# Reading a nanobody interface on a FlgN family protein

The target, a FlgN family protein from Thermincola, offers a helical surface where hydrophobic side chains lie among acidic and basic ones. A nanobody (VHH) has to cover the greasy patches while accommodating the charged groups beside them.

Target sequence: MLKLAEELIAILQEQLDLYTQLLNLARAKRPVLVKGKIEELDGITKQEEAIIFQVGRLEGQRNRIHQALANHFALSPANLTATELEKRLDADAAARLRCVFDKMVNIFAELEKENKTNTELIEHSLEYVNFYLNILSNTDTSPSYNDNDKDRKNEAPARIFDQKI

Starting nanobody: QVQLQESGGGLVQAGGSLRLSCAASGRTYLIRAMGWFRQAPGKEREFVAAITWLAGYTNYADSVKGRFTISRDNAKNTVYLQMNSLKPEDTAVYYCAAITLDGPLLEFSYWGQGTQVTVSS

Structure prediction before any mutation:
């Protein structure tokens, strides 16, 4: 098997493992959103960002290997698609590459579905919080929080969130 | 759904400094990373720097390491690019971009209009 193809498959497998972790985090996020556990949500979001960063670094390595494969096969990088690469690899490497890509397509579909649901829950929760903030703003008259705001345009009700003002 | 607006570009002498800003608006709670790209006339757009939104991991192109610093202010939904020791080859239109939860998590899906940076010798 071509050594570059082995390196590519190994990097794609690492990316697949990271995408699987993203899917697990997306699923874990839902009960946290439903119950409003802000510290847990913050922790999950930071883990997502760490995974995004790691995938980004692996993508750099994948791109270098992709360019080396294109050179090996005398193709431009744009013309070396997954399909063209599969045609040029031995049967074992081609089958392993297709397996990884099929799993990636599956995980991307699941992740998109989970992220759509989580986005809707976030938006609903923000609408609910904004509703309460508007109610509290209309009733909060504390002098330490509600200083001289009458000169401001498009003023938000931020003065209800005081610690002292 | 996310709007990005760059500012801070302009004309500066070689060796000088500029600070670019990019303000995000709209569904900013979906942002997971922000970055800067640049495109000189007749060249392809190239990566400059990126920062993850909450965690703050940063990455830089080799050509700008040690000279440019990316940072963010989450309270203002703004990312900054501090550009020091500017060179004529840094002349380009600089674009702000974002990775968001509602898009592919490895792709910068939202882009600003760009701001011109010109470094004179």
């Amino acid at each position: 098997m071509l050594k570059l193809a082995e390196e590519l498959i190994a990097i794609l497998q690492e990316q697949l493992d990271l995408y699987t972790q993203l899917l697990n985090l997306a699923r874990a996020k839902r009960p946290v959103l439903v119950k409003g556990k802000i510290e847990e949500l913050d922790g999950i979001t930071k883990q997502e960002e760490a995974i995004i960063f790691q995938v980004g670094r692996l993508e750099g390595q994948r791109n270098r290997i992709h360019q080396a494969l294109a050179n090996h096969f005398a193709l431009s990088p744009a013309n070396l698609t997954a399909t063209e690469l599969e045609k040029r690899l031995d049967a074992d490497a081609a089958a392993r590459l297709r397996c990884v890509f099929d799993k990636m397509v599956n995980i991307f579909a699941e992740l998109e579905k989970e992220n759509k649901t989580n986005t809707e829950l976030i938006e609903h929760s923000l609408e609910y919080v904004n509703f309460y903030l508007n109610i509290l703003s209309n009733t909060d008259t504390s002098p330490s929080y509600n200083d001289n705001d009458k000169d401001r345009k498009n003023e938000a009700p931020a003065r209800i969130f005081d610690q002292k003002i | 759904q996310v709007q990005l607006q760059e500012s801070g570009g302009g004309l500066v002498q070689a060796g000088g400094s500029l600070r670019l800003s990019c303000a995000a608006s709209g569904r900013t709670y979906l942002i997971r990373a922000m970055g800067w790209f640049r495109q000189a006339p007749g060249k392809e757009r190239e990566f400059v720097a990126a920062i993850t939104w909450l965690a703050g991991y940063t990455n830089y192109a080799d050509s700008v390491k040690g000279r440019f610093t990316i940072s963010r202010d989450n309270a203002k939904n703004t990312v900054y690019l501090q550009m020091n020791s500017l060179k004529p080859e840094d002349t380009a239109v600089y674009y702000c971009a974002a990775i968001t939860l509602d898009g592919p998590l490895l792709e910068f899906s939202y882009w600003g209009q760009g701001t011109q940076v010109t470094v004179s010798s």

All structures and effects described here come from computation, and none has been measured. Numbering runs sequentially along each chain, without an antibody numbering scheme. Each mutant is compared with the reference, the best design up to that point.

## 1. Position 99

What follows from changing I to M at position 99, in the binder's CDR3?

Prediction: The change is predicted to improve binding. I99 has no steady contact, whereas M99 packs against target I52, probably because its longer, unbranched chain reaches farther. As the binder repositions, its T52 gains a hydrogen bond to target E49, its Y57 meets E49, and its L105 trades target I52 for F108. This mutant becomes the reference.

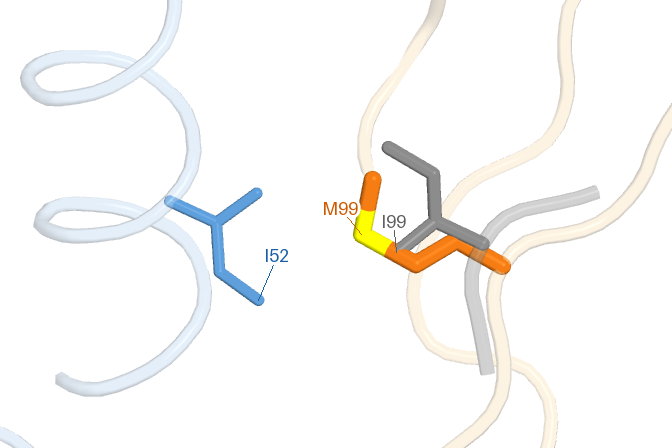
I to M at position 99 beside target I52, with the old side chain gray, the new one orange and target residues blue. Throughout, dashed lines are the polar contacts of just the one model drawn; the text follows the consensus of the predictions, so the two can differ.

## 2. Position 57

How does Y to K at position 57, in CDR2, affect the interface?

Prediction: The predicted effect is strongly negative. Y57 lies against target E49, A50 and F53, but K57 retains only F53, and the hydrogen bond from binder T52 to E49 disappears. Despite the nearby acid, lysine forms no salt bridge, and its charged tip probably suits this largely nonpolar patch poorly. Y57 stays.

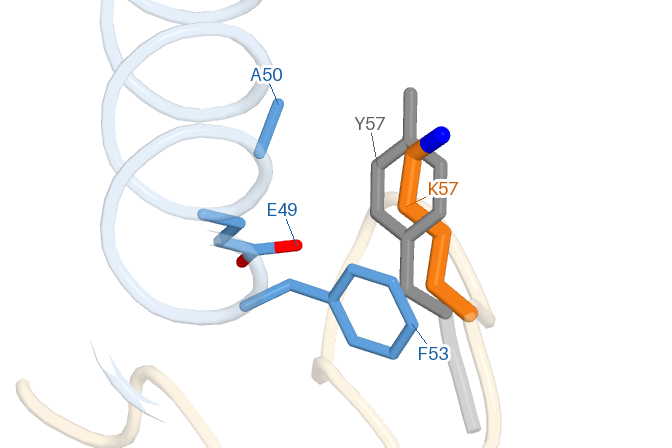
Y to K at position 57, with target E49, A50 and F53.

## 3. Position 99

What happens with M to A at position 99?

Prediction: Binding is predicted to weaken greatly. Alanine loses methionine's contact with target I52. Binder L105 picks up target Y19, but binder R32 leaves target T45, and CDR2 loses both the W53 backbone hydrogen bond and the L54 packing at target E49. A methyl group seems too small to support the surrounding interface, and M99 is retained.

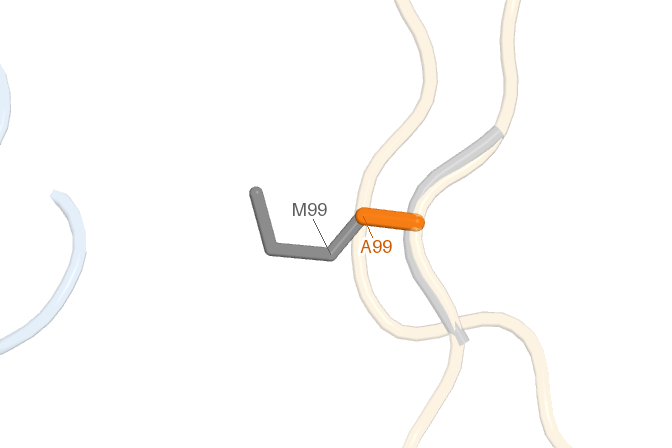
M to A at position 99, with the old binder overlaid on the new pose and no target residue near enough to draw.

## 4. Position 32

In CDR1, what is the effect of R to Q at position 32?

Prediction: The predicted effect is positive. R32 touches target T45 and forms a salt bridge with E48, but also sits near the positive K29. Neutral Q32 gives up these interactions and rests on target I52. The pose adjusts, with binder L54 exchanging side-chain packing on target E49 for D42. Relief of charge repulsion and the new packing may together outweigh the salt bridge. Q32 joins M99 in the reference.

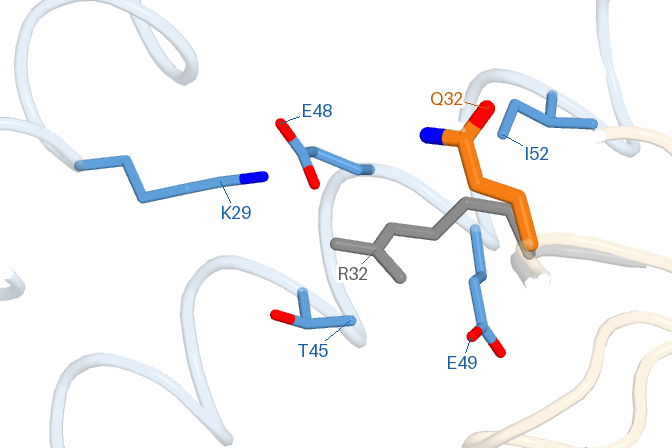
R to Q at position 32, with target K29, T45, E48, E49 and I52.

## 5. Position 29

What does Y to F at position 29, also in CDR1, do?

Prediction: This change is predicted to impair binding. Both rings pack against target I122, E123 and L126, but phenylalanine lacks the hydroxyl that hydrogen-bonds to E123. That bond is the likeliest explanation, although the binder also moves. The reference keeps Y29.

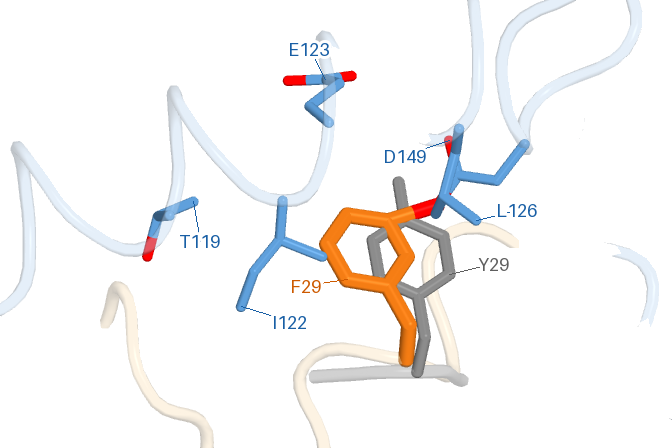
Y to F at position 29, with target residues including I122, E123 and L126.

## 6. Position 101

How does the design respond to L to Y at position 101, in CDR3?

Prediction: The mutant is predicted to weaken binding sharply. L101 sits against target N115, while Y101 only grazes K29, T45, E48, E49, N115 and T119. In the altered pose, binder N59 gains target F53, but binder L54 loses target D42 and binder L106 loses target L22. The larger ring apparently cannot settle among these polar residues, so L101 remains.

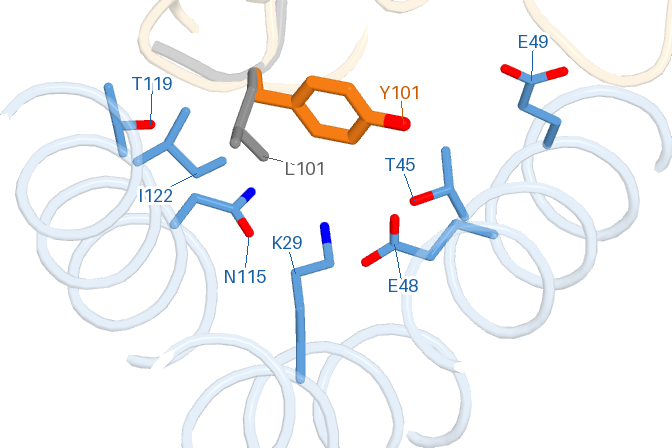
L to Y at position 101, with target residues including K29, E48, N115 and T119.

## 7. Position 105

What comes of L to P at position 105, in CDR3?

Prediction: Binding is predicted to strengthen. L105 contacts target F108, L111 and E112; P105 keeps the latter pair, and binder L106 takes over target F108. With the accompanying movement, binder N59 reaches target F53, while binder L54 and A55 lose target D42 and K46, respectively. Proline restricts the backbone and may hold the loop in a shape that seats L106 well. The reference now carries Q32, M99 and P105.

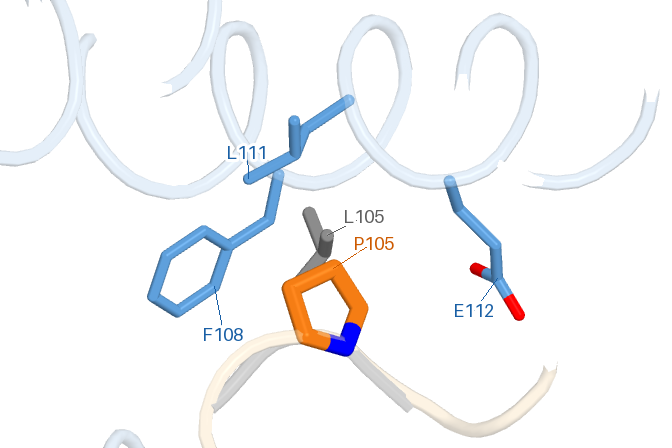
L to P at position 105, with the old binder overlaid on the new pose and target F108, L111 and E112 drawn.

## 8. Position 28

What is expected from T to I at position 28, in CDR1?

Prediction: The predicted effect is negligible. The pose moves, but neither side chain holds a steady contact, so the added hydrophobic surface seems to find nothing to cover. T28 stays.

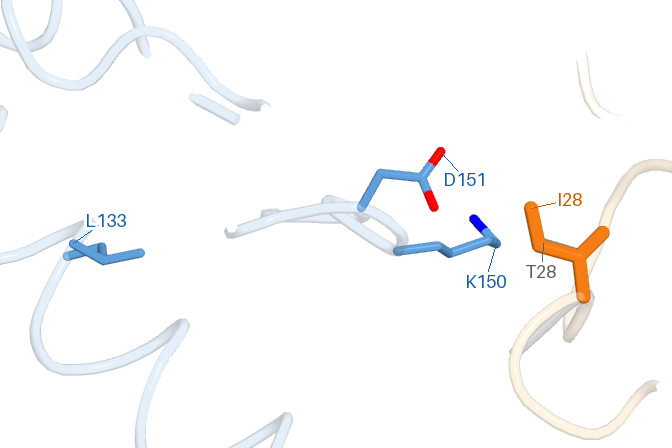
T to I at position 28, with target L133, K150 and D151.

## 9. Position 104

How does P to T at position 104, in CDR3, compare with the reference?

Prediction: Predicted binding is essentially unchanged. P104 only brushes target E112, and T104 makes no lasting contact in the adjusted pose. Neither that light touch nor this proline's rigidity appears essential. The change is not carried forward.

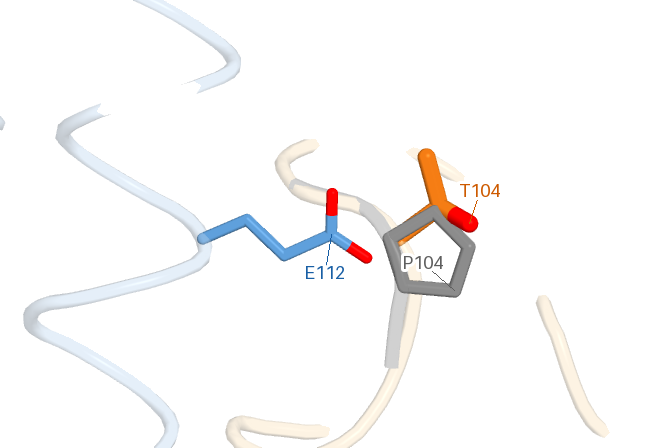
P to T at position 104, with target E112.

## 10. Position 106

What results from L to I at position 106, in CDR3?

Prediction: The predicted effect is neutral. L106 nestles among target Y19, L22, I52, V55 and F108. After some repositioning, I106 keeps Y19, L22 and V55 but loses I52 and F108. A similarly sized aliphatic residue seems to cover enough of this hydrophobic patch. The reference retains L106.

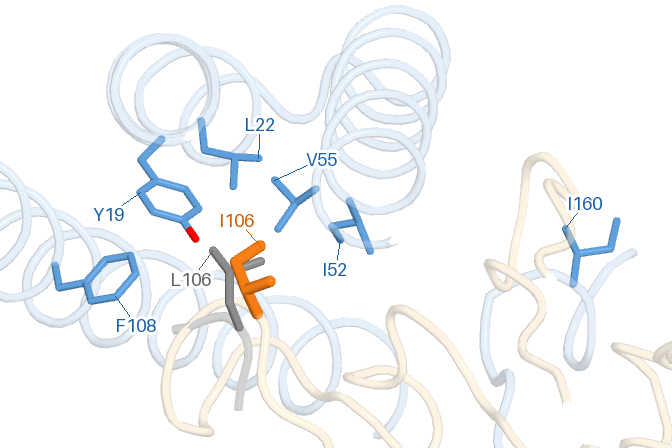
L to I at position 106, with target residues including Y19, L22, I52, V55 and F108.

## 11. Position 28

What does T to Y at position 28 bring?

Prediction: Binding is predicted to stay about the same. Threonine has no steady partner, and tyrosine merely skims target F161 as the binder shifts. Like the isoleucine mutant, this suggests a peripheral position, and T28 is kept.

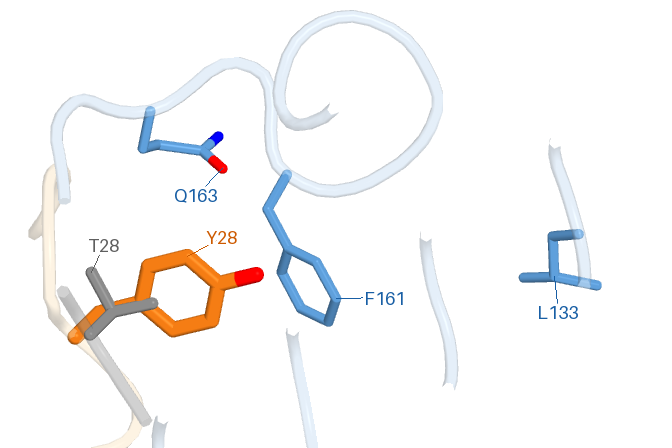
T to Y at position 28, with target L133, F161 and Q163.

## 12. Position 108

What is the effect of F to W at position 108 of the binder's CDR3?

Prediction: No appreciable effect is predicted. The pose changes, but neither ring engages the target steadily, so extra aromatic area probably goes unused. The binder keeps its F108.

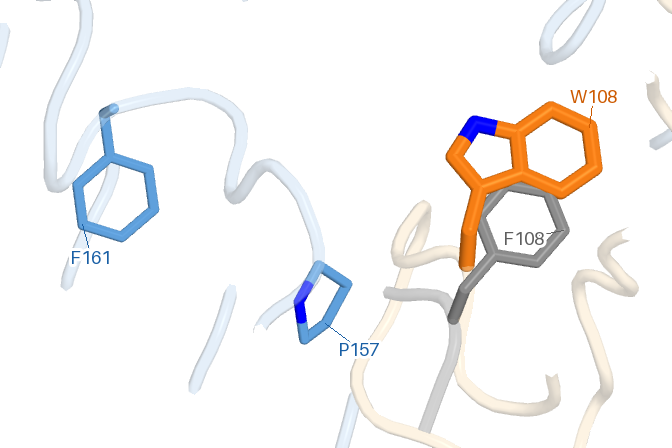
F to W at binder position 108, with target P157 and F161.

## 13. Position 58

In CDR2, what follows from T to V at position 58?

Prediction: The mutant is predicted to bind about as well as the reference. Both residues touch target F53 only lightly, despite a shift in pose. They have similar shapes, and the hydroxyl appears to contribute little. T58 remains.

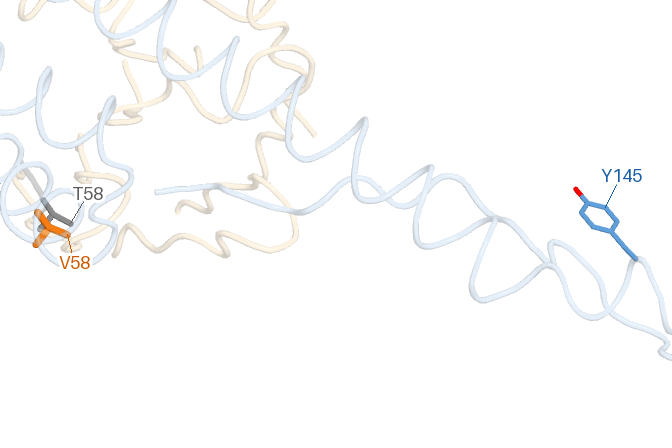
T to V at position 58, with target Y145.

## 14. Position 106

How does the design fare with L to W at position 106?

Prediction: The predicted effect is negative. W106 keeps leucine's contacts with target Y19, L22, V55 and F108, but loses I52 as the binder moves. That loss alone is an unlikely cause, since isoleucine also loses I52 without a predicted penalty. The bulky indole more plausibly fits the patch poorly. L106 stays.

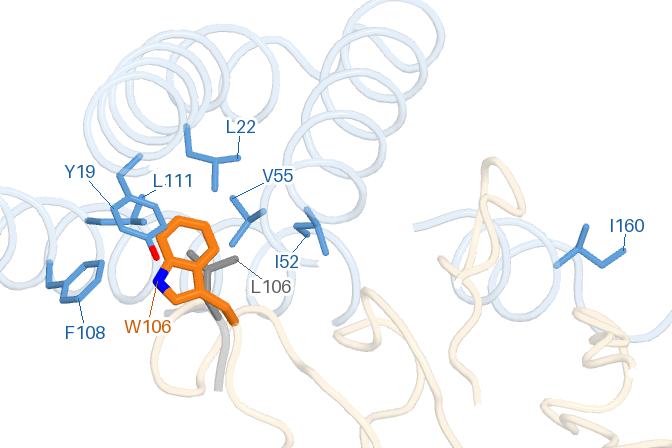
L to W at position 106, with target residues including Y19, L22, I52, V55 and F108.

## 15. Position 108

What happens with F to Y at binder position 108?

Prediction: The change leaves predicted binding roughly level. The binder resettles, yet tyrosine, like phenylalanine, finds no stable partner on the target for its ring or its added hydroxyl. The reference is unchanged.

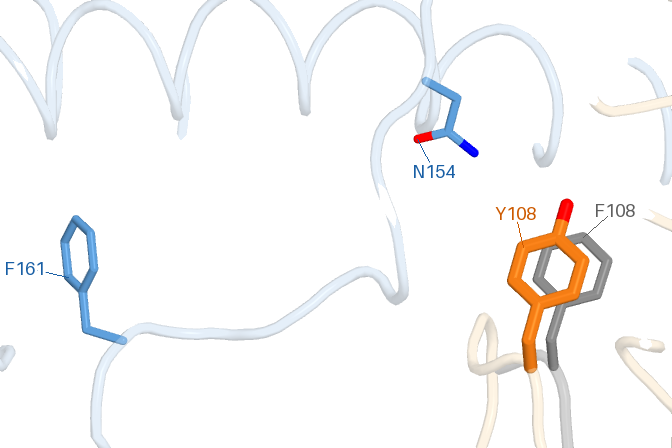
F to Y at binder position 108, with target N154 and F161.

## 16. Position 57

What does Y to L at position 57 do?

Prediction: The predicted effect is close to neutral. In a shifted pose, leucine loses tyrosine's contact with target E49 but still covers A50 and F53. Set beside the lysine mutant, this suggests that uncharged, hydrophobic coverage matters more than an aromatic ring. Y57 is retained.

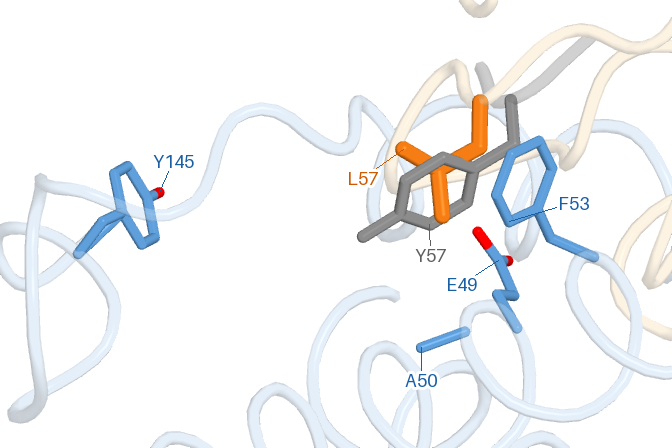
Y to L at position 57, with target E49, A50, F53 and Y145.

## What the target asks of a binder

The best design overall is mutant 7, which combines I to M at position 99, R to Q at position 32 and L to P at position 105. It is predicted to bind far better than the starting nanobody, and its interface is modelled with confidence.

Final sequence: QVQLQESGGGLVQAGGSLRLSCAASGRTYLIQAMGWFRQAPGKEREFVAAITWLAGYTNYADSVKGRFTISRDNAKNTVYLQMNSLKPEDTAVYYCAAMTLDGPPLEFSYWGQGTQVTVSS

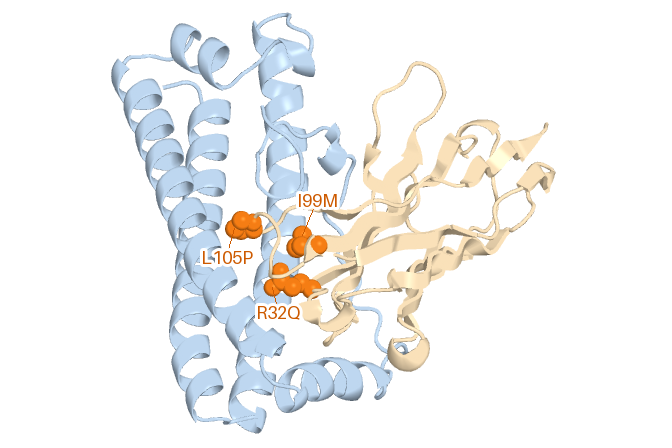
The final complex, with the target pale blue, the binder pale orange and side chains that differ from the start shown as orange spheres.

In CDR3, the predictions favor a long, flexible methionine at 99 to reach target I52, a leucine at 101 against target N115, and a proline at 105 beside target L111 and E112. Position 106 suits a medium aliphatic side chain, leucine or isoleucine, on the patch around target Y19, L22 and V55.

In CDR1, they favor neutral glutamine at 32 and a tyrosine at 29 that can hydrogen-bond to target E123. In CDR2, they favor tyrosine or leucine at 57 over target A50 and F53. The final model also has a salt bridge from binder R27 to target E123, and hydrogen bonds to target E49 from binder T52 and the backbone of 53 to 55, though these positions are not varied here.

The predictions argue against positive charge at binder positions 32 and 57, alanine at 99, removing the hydroxyl at 29, and bulky rings at 101 or 106. The changes tried at binder positions 28, 58, 104 and 108, which have little or no contact with the target, make little predicted difference.